The starting design is a 126-residue nanobody set against the N-terminal MTTase domain of RimO, the ribosomal protein uS12 methylthiotransferase, from Alkaliphilus oremlandii. All structures and binding effects here are computed, not measured.

Target sequence: MNVGFISLGCSKNLVVTEEIIGLFKSNHFNIVNKKEDAEIIVINTCGFIESAKQEAINTILEMAKLKNNKCKYLIVAGCLVQRYKKELEKAIPEVDLFISISEYKQIWKEIENLLD

Starting nanobody: QVQLQESGGGLVQAGGSLRLSCAASGGISLDNGIAWFRQAPGKAREFAAGINVDLDYTDYEDSVKGRFTISRDNAKNTMYLQMNSLKPEDTAVYYCAAAEKDPHSLYFEESKFDYWGKGTQVTVSS

Predicted complex (target, then binder):
Amino acid sequence: MNVGFISLGCSKNLVVTEEIIGLFKSNHFNIVNKKEDAEIIVINTCGFIESAKQEAINTILEMAKLKNNKCKYLIVAGCLVQRYKKELEKAIPEVDLFISISEYKQIWKEIENLLD
Amino acid sequence: QVQLQESGGGLVQAGGSLRLSCAASGGISLDNGIAWFRQAPGKAREFAAGINVDLDYTDYEDSVKGRFTISRDNAKNTMYLQMNSLKPEDTAVYYCAAAEKDPHSLYFEESKFDYWGKGTQVTVSS
């Protein structure tokens, strides 16, 4: 399956995003650059600053539109989820999995459960 | 009784500013979803600006982004639309809207709003 990644905000999120990319690669997923070609979209958020929250929500909504095409799973992780999980689940039902857990082994377990 | 009342509309020169107010009374809560819509002559009513209160998330129609600012004052049970750098294409009747039931949608669909003001005319001359 094709997987696209979006990493928002700070350099800490970039490191976590690269670790999640590594987990998908080691499980034989194909990493794609074009989000329109992705069957799985993963958004890693960083959102304690108001502008970062606005950007993250805007990005999630843009990717939610792709679920009408090739995108089968939309996954949102990171700081925004840690703070707003309940509100986001209510407001954006298109997201299949919100992950507030920062440890990447636990993140992968939840992703595997979603995909199976 | 339950009412939304707009004020602050009028005639303004292009490049000018107006501040619209929307006062809620009769038990209308501005704690769910609130928005401003506008209807230009001969057009359908369209979203202009909105707040998802749970997320404290604001959104704007592309043509007003950076020029309009939606806000609210809970103490006064009032929401505002600050309109700067007005253009002739901003000429419309502006409506405030509030949701009674829980439509915490980030899409600000017209059908999700239960209470509507009567509208206030904004006219921007060139």

Numbering runs sequentially along each chain, without an antibody scheme. Two binder loops meet a mostly helical surface. In CDR2, L55 rests against target I57, Y84, E87 and L88, while Y57 lies along target Q54, I57 and N58, hydrogen bonding to the last. The backbones of binder L55 and D56 bond to target K53, and that of T58 to target Q54. In CDR3, L106 covers target L61, A91 and I92, with H104 and Y107 nearby. Each step modifies the best design so far, called the template.

The first step, H104->F/Y107->R in CDR3, scores above the starting design and becomes the template. Binder Y107 lay against target L61 and E94, hydrogen bonding to the glutamate; arginine forms a salt bridge with it instead. F104 only grazes target K90 and A91, where histidine leaned on K90. The charge pair is the likelier benefit, though the two replacements are not tested separately.

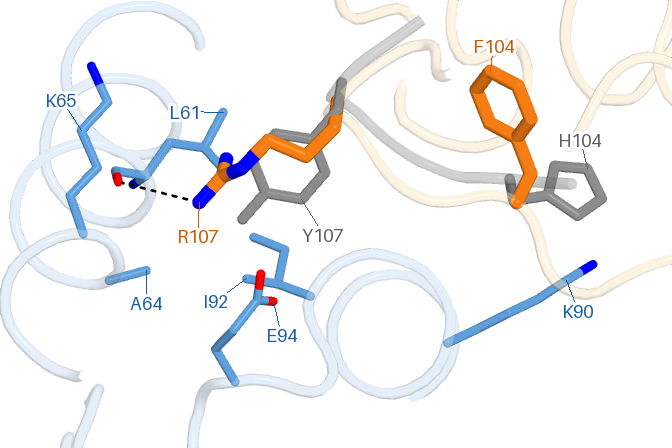
Y107->R and H104->F near target L61, K90 and E94, with old side chains gray, new ones orange and target residues blue. The close-ups each come from a single predicted structure, whose polar contacts are dashed; a bond that most other predictions lack is treated as absent in the text.

D54->E/S105->V scores above the template, and both replacements carry forward. In CDR2, D54 had touched target E87 and formed a salt bridge with K90; the longer glutamate lies against target Y84 and hydrogen bonds to it. V105 in CDR3 has no lasting contact, where serine brushed target A91. Binder F104 now settles on target Y84 and E87, and L106 reaches target I57, while L55 loses its links to target K53, E87 and L88. The gain may come from this wider rearrangement.

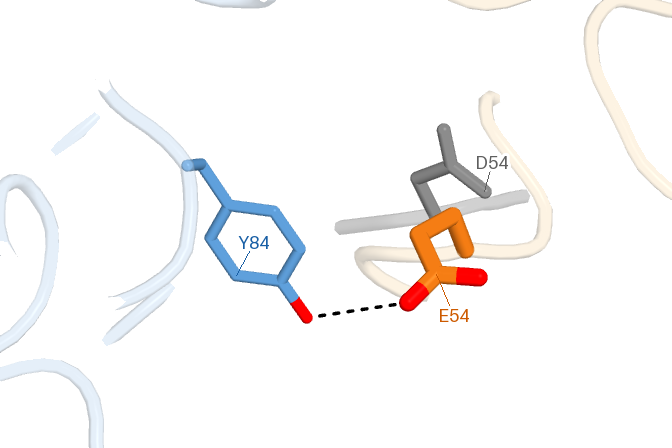
D54->E beside target Y84, with the old binder overlaid on the new pose.

Next, I28->V/D56->P/D102->E scores above the template and takes its place. Binder D56 sat against target E50, acid beside acid. Proline keeps the contact without the charge and restricts the backbone, either of which could help. Binder L55 regains its backbone bond to target K53, although E54 now lies near the like-charged target E87. Position 28 in CDR1 stays clear of the target, and E102 in CDR3 only skims target K90, which aspartate had pressed against.

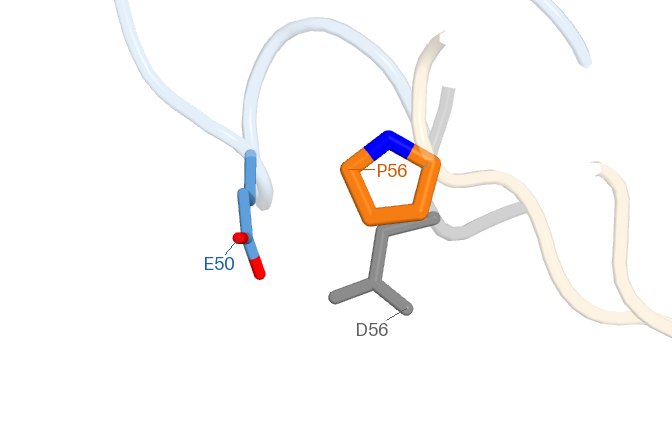
D56->P beside target E50.

With L55->F/Y57->N/L106->I, the design scores far below the template. No reliable pose emerges, so the new contacts are unknown. All three original binder residues touched target I57. Enlarging one, shrinking another and shifting the branch point of the third may spoil their shared fit around it.

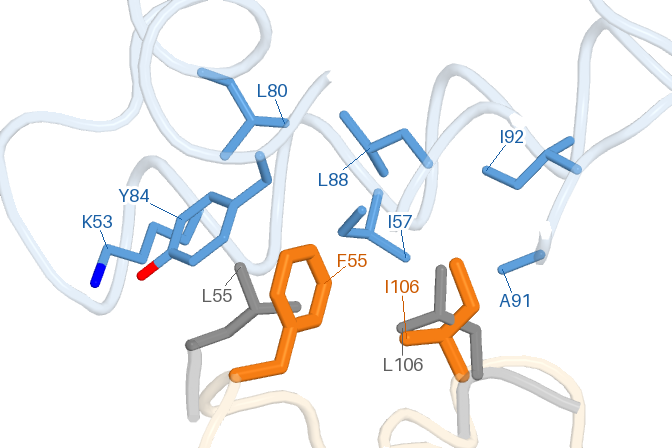
L106->I and L55->F near target I57, Y84, A91 and I92.

The CDR3 pair L106->R/R107->G also scores far below the template, and its placement is uncertain. Binder L106 occupied a nonpolar patch formed by target I57, A91 and I92, an unpromising home for a charge. Glycine, meanwhile, has no side chain to replace R107's contact with target L61 or its salt bridge to E94.

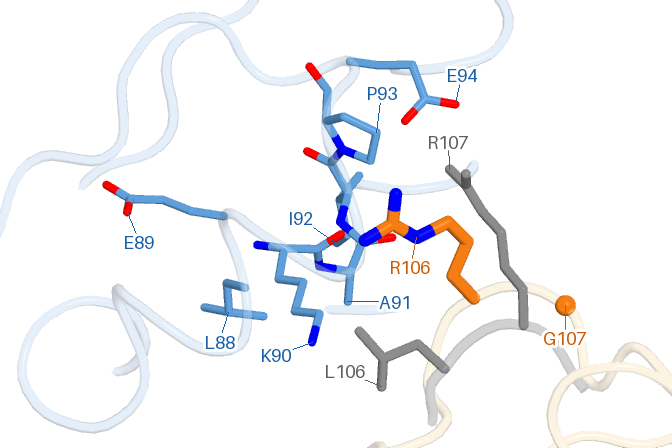
L106->R and R107->G near target A91, I92 and E94, with the variant overlaid on the earlier design's pose.

T58->E/E102->L/F104->Y scores well below the template. Binder position 58 keeps its backbone bond to target Q54, and L102 loses the faint touch on target K90. Y104 rests on that lysine, leaving the site on target Y84 and E87 that phenylalanine occupied. Binder L55 trades its backbone bond to target K53 for one to Y84, and L106 loses target I57. Those losses may outweigh the new contacts, which include a bond from binder R107 to the backbone of target A91.

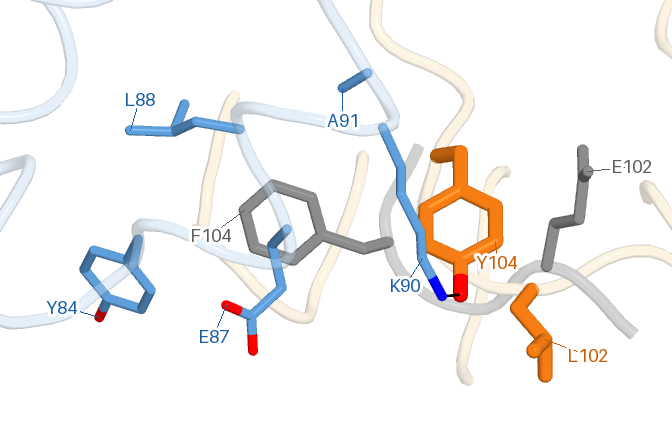
F104->Y and E102->L near target Y84, E87 and K90.

After Y57->E/E102->P, the design scores far below the template and has no dependable pose. Glutamate puts a charge where the binder's ring covered target Q54 and I57 and bonded to N58. Position 102 only brushed target K90, so the tyrosine is the more obvious loss, but proline could also reshape CDR3.

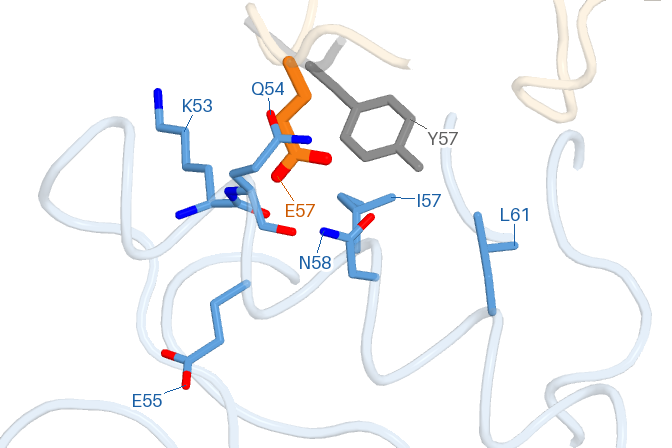
Y57->E near target Q54, I57 and N58, with the variant overlaid on the earlier design's pose.

Two lysines in CDR3, F104->K/R107->K, score far below the template. Binder K107 preserves both the contact with target L61 and the salt bridge to E94. K104 moves from target Y84 and E87 to A91, and binder L106 lets go of target I57, while Y57 adds contacts with target N58 and L61. Keeping the charge pair is evidently not enough.

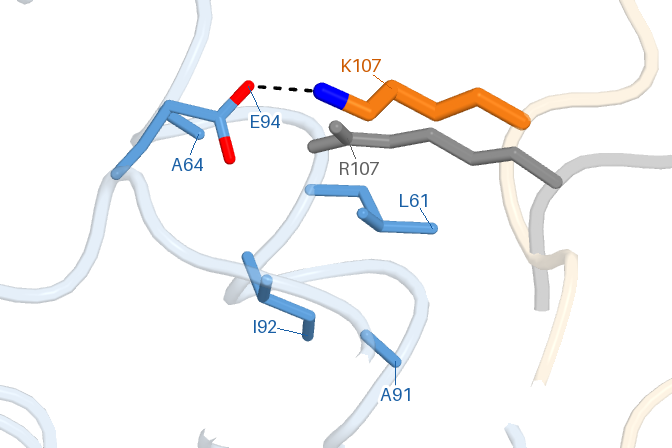
R107->K near target L61 and E94.

Y57->I/L106->P scores far below the template, with no trustworthy placement. Both new binder residues are nonpolar, but isoleucine cannot make tyrosine's hydrogen bond to target N58, and proline has less reach than leucine toward target I57, A91 and I92. Shape probably matters here as well as hydrophobicity.

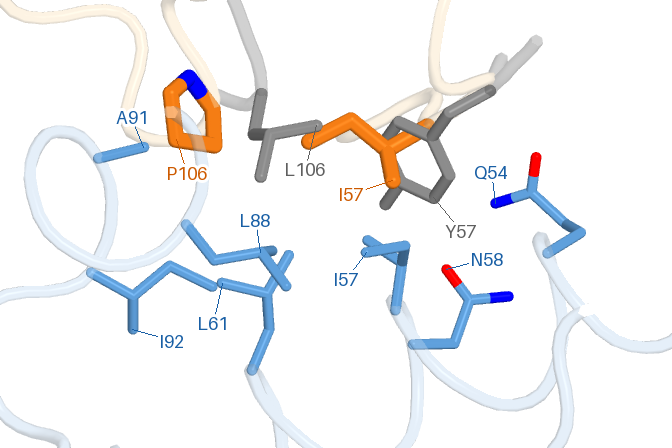
L106->P and Y57->I near target I57, N58, A91 and I92.

Within CDR2, E54->R/Y57->H/T58->L scores well below the template. Binder positions 54 and 58 keep their backbone bonds to target Y84 and Q54, respectively, and arginine removes the like-charge pairing with target E87. H57 still touches target I57, but hydrogen bonds to Q54 instead of N58. Any electrostatic relief may be outweighed by the smaller ring or the loss of threonine.

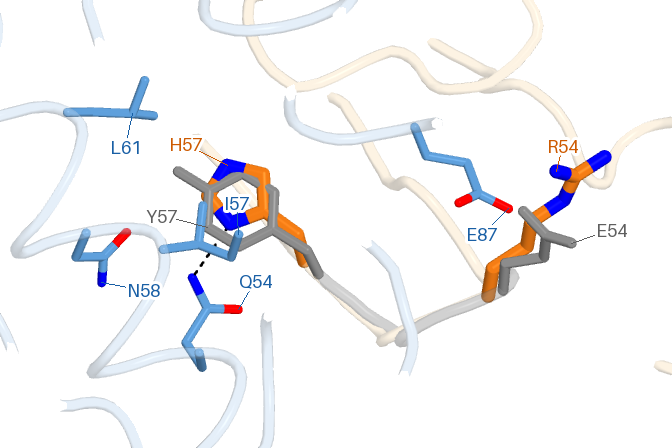
Y57->H and E54->R near target Q54, I57, N58 and E87.

Combining replacements in both loops, Y57->L/R107->Y scores far below the template. Binder L57 retains contact with target Q54 and I57 but cannot bond to N58. The restored Y107 spreads over target L61, I92 and E94, with a neutral hydrogen bond in place of the salt bridge. Nonpolar contact seems a poor substitute for the two polar interactions given up.

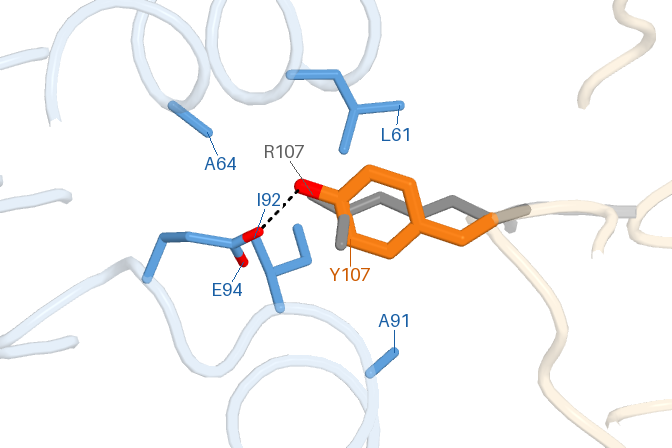
R107->Y near target L61, I92 and E94.

L55->F/Y57->N/T58->H scores far below the template, and the binder cannot be placed with confidence. The first two replacements appeared together earlier with the same result; this time binder L106 is intact. That casts suspicion on the pair, which alters the packing around target I57, though histidine might also disturb the binder's backbone bond to target Q54.

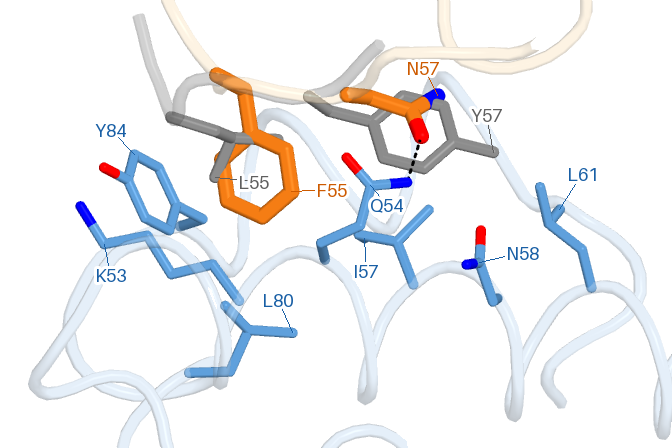
L55->F and Y57->N near target I57, N58 and Y84.

L55->P/E102->Y/F104->S scores about level with the template, which stays in place. Binder P55 keeps the contacts with target I57 and Y84 but not the backbone bond to K53. Y102 makes no lasting contact, and S104 merely grazes target E87 and A91. Perhaps in compensation, binder P56 gains target K53 and Y84, Y57 sits against target N58, and E54 no longer lies close to target E87. Phenylalanine at 104 is therefore dispensable in this combination.

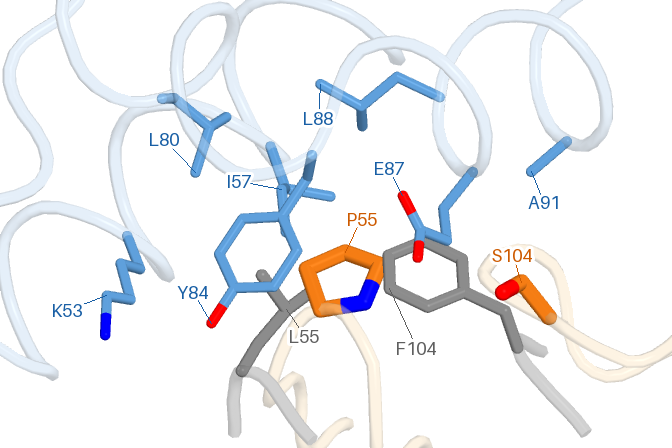
L55->P and F104->S near target I57, Y84, E87 and A91.

P56->T/T58->Y/R107->K scores far below the template. Yet binder T56 still meets target E50, Y58 keeps the backbone bond to target Q54, and K107 retains target L61 and the salt bridge to E94. Even the like-charge pairing of binder E54 with target E87 disappears. The contacts do not explain this drop.

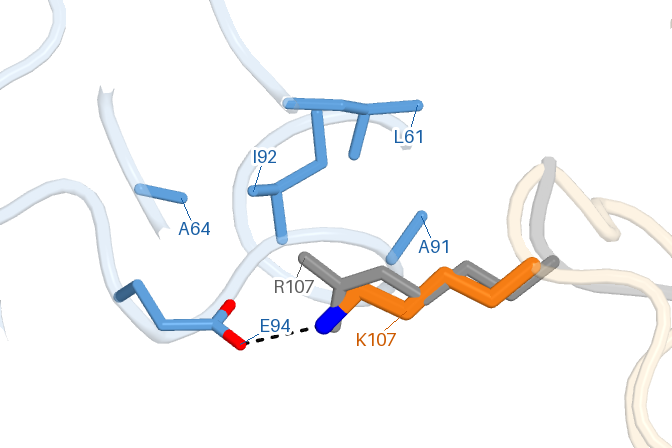
R107->K beside target L61 and E94.

P56->A/Y57->H scores well below the template. Alanine still touches target E50, but histidine keeps only target I57, losing Q54 and the bond to N58. Binder L55 also loses its backbone bond to target K53, while E54 gains a hydrogen bond to target Y84 and is no longer close to E87. A smaller ring on a less constrained loop plausibly weakens the fit.

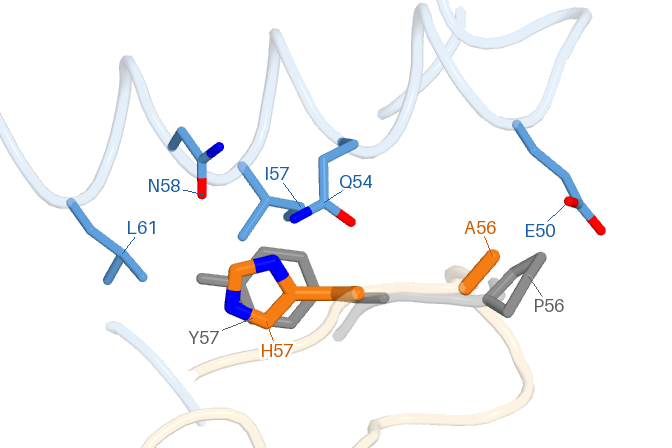
Y57->H and P56->A near target E50, Q54, I57 and N58.

The best design is thus the template from the third step, carrying I28->V/D54->E/D56->P/D102->E/H104->F/S105->V/Y107->R. It scores far above the start, and its interface is confidently predicted.

Final nanobody: QVQLQESGGGLVQAGGSLRLSCAASGGVSLDNGIAWFRQAPGKAREFAAGINVELPYTDYEDSVKGRFTISRDNAKNTMYLQMNSLKPEDTAVYYCAAAEKEPFVLRFEESKFDYWGKGTQVTVSS

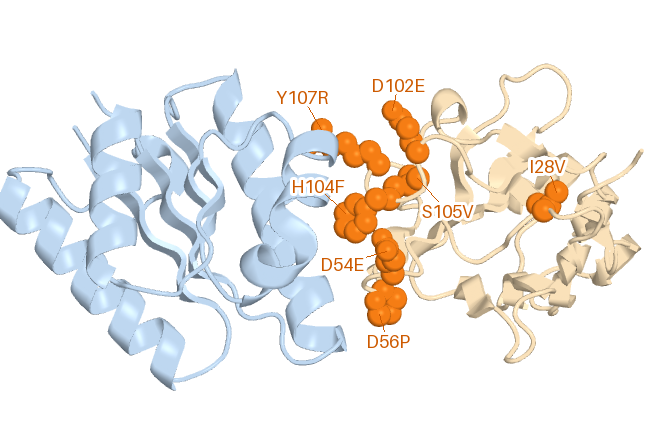
The whole final complex, with the target pale blue, the binder pale orange and side chains that differ from the start shown as orange spheres.

For this target, the predictions favor nonpolar packing around its I57, bordered by polar contacts. At binder position 57 they favor tyrosine, which covers target Q54 and I57 while bonding to N58. At 106 they favor leucine against target I57, A91 and I92, and at 107 arginine, which lies along target L61 and pairs with E94. The rest of CDR2 does best with glutamate at 54 by target Y84, a compact nonpolar residue at 55, uncharged proline at 56 beside target E50, and threonine at 58 with its backbone bonded to target Q54. Phenylalanine at 104 fits against target Y84 and E87, though serine is tolerated in one combination.

The predictions argue against replacing binder Y57, T58, L106 or R107, even with similar side chains, and against returning an acid to position 56. Because every step makes several replacements at once, these preferences are inferred from combinations.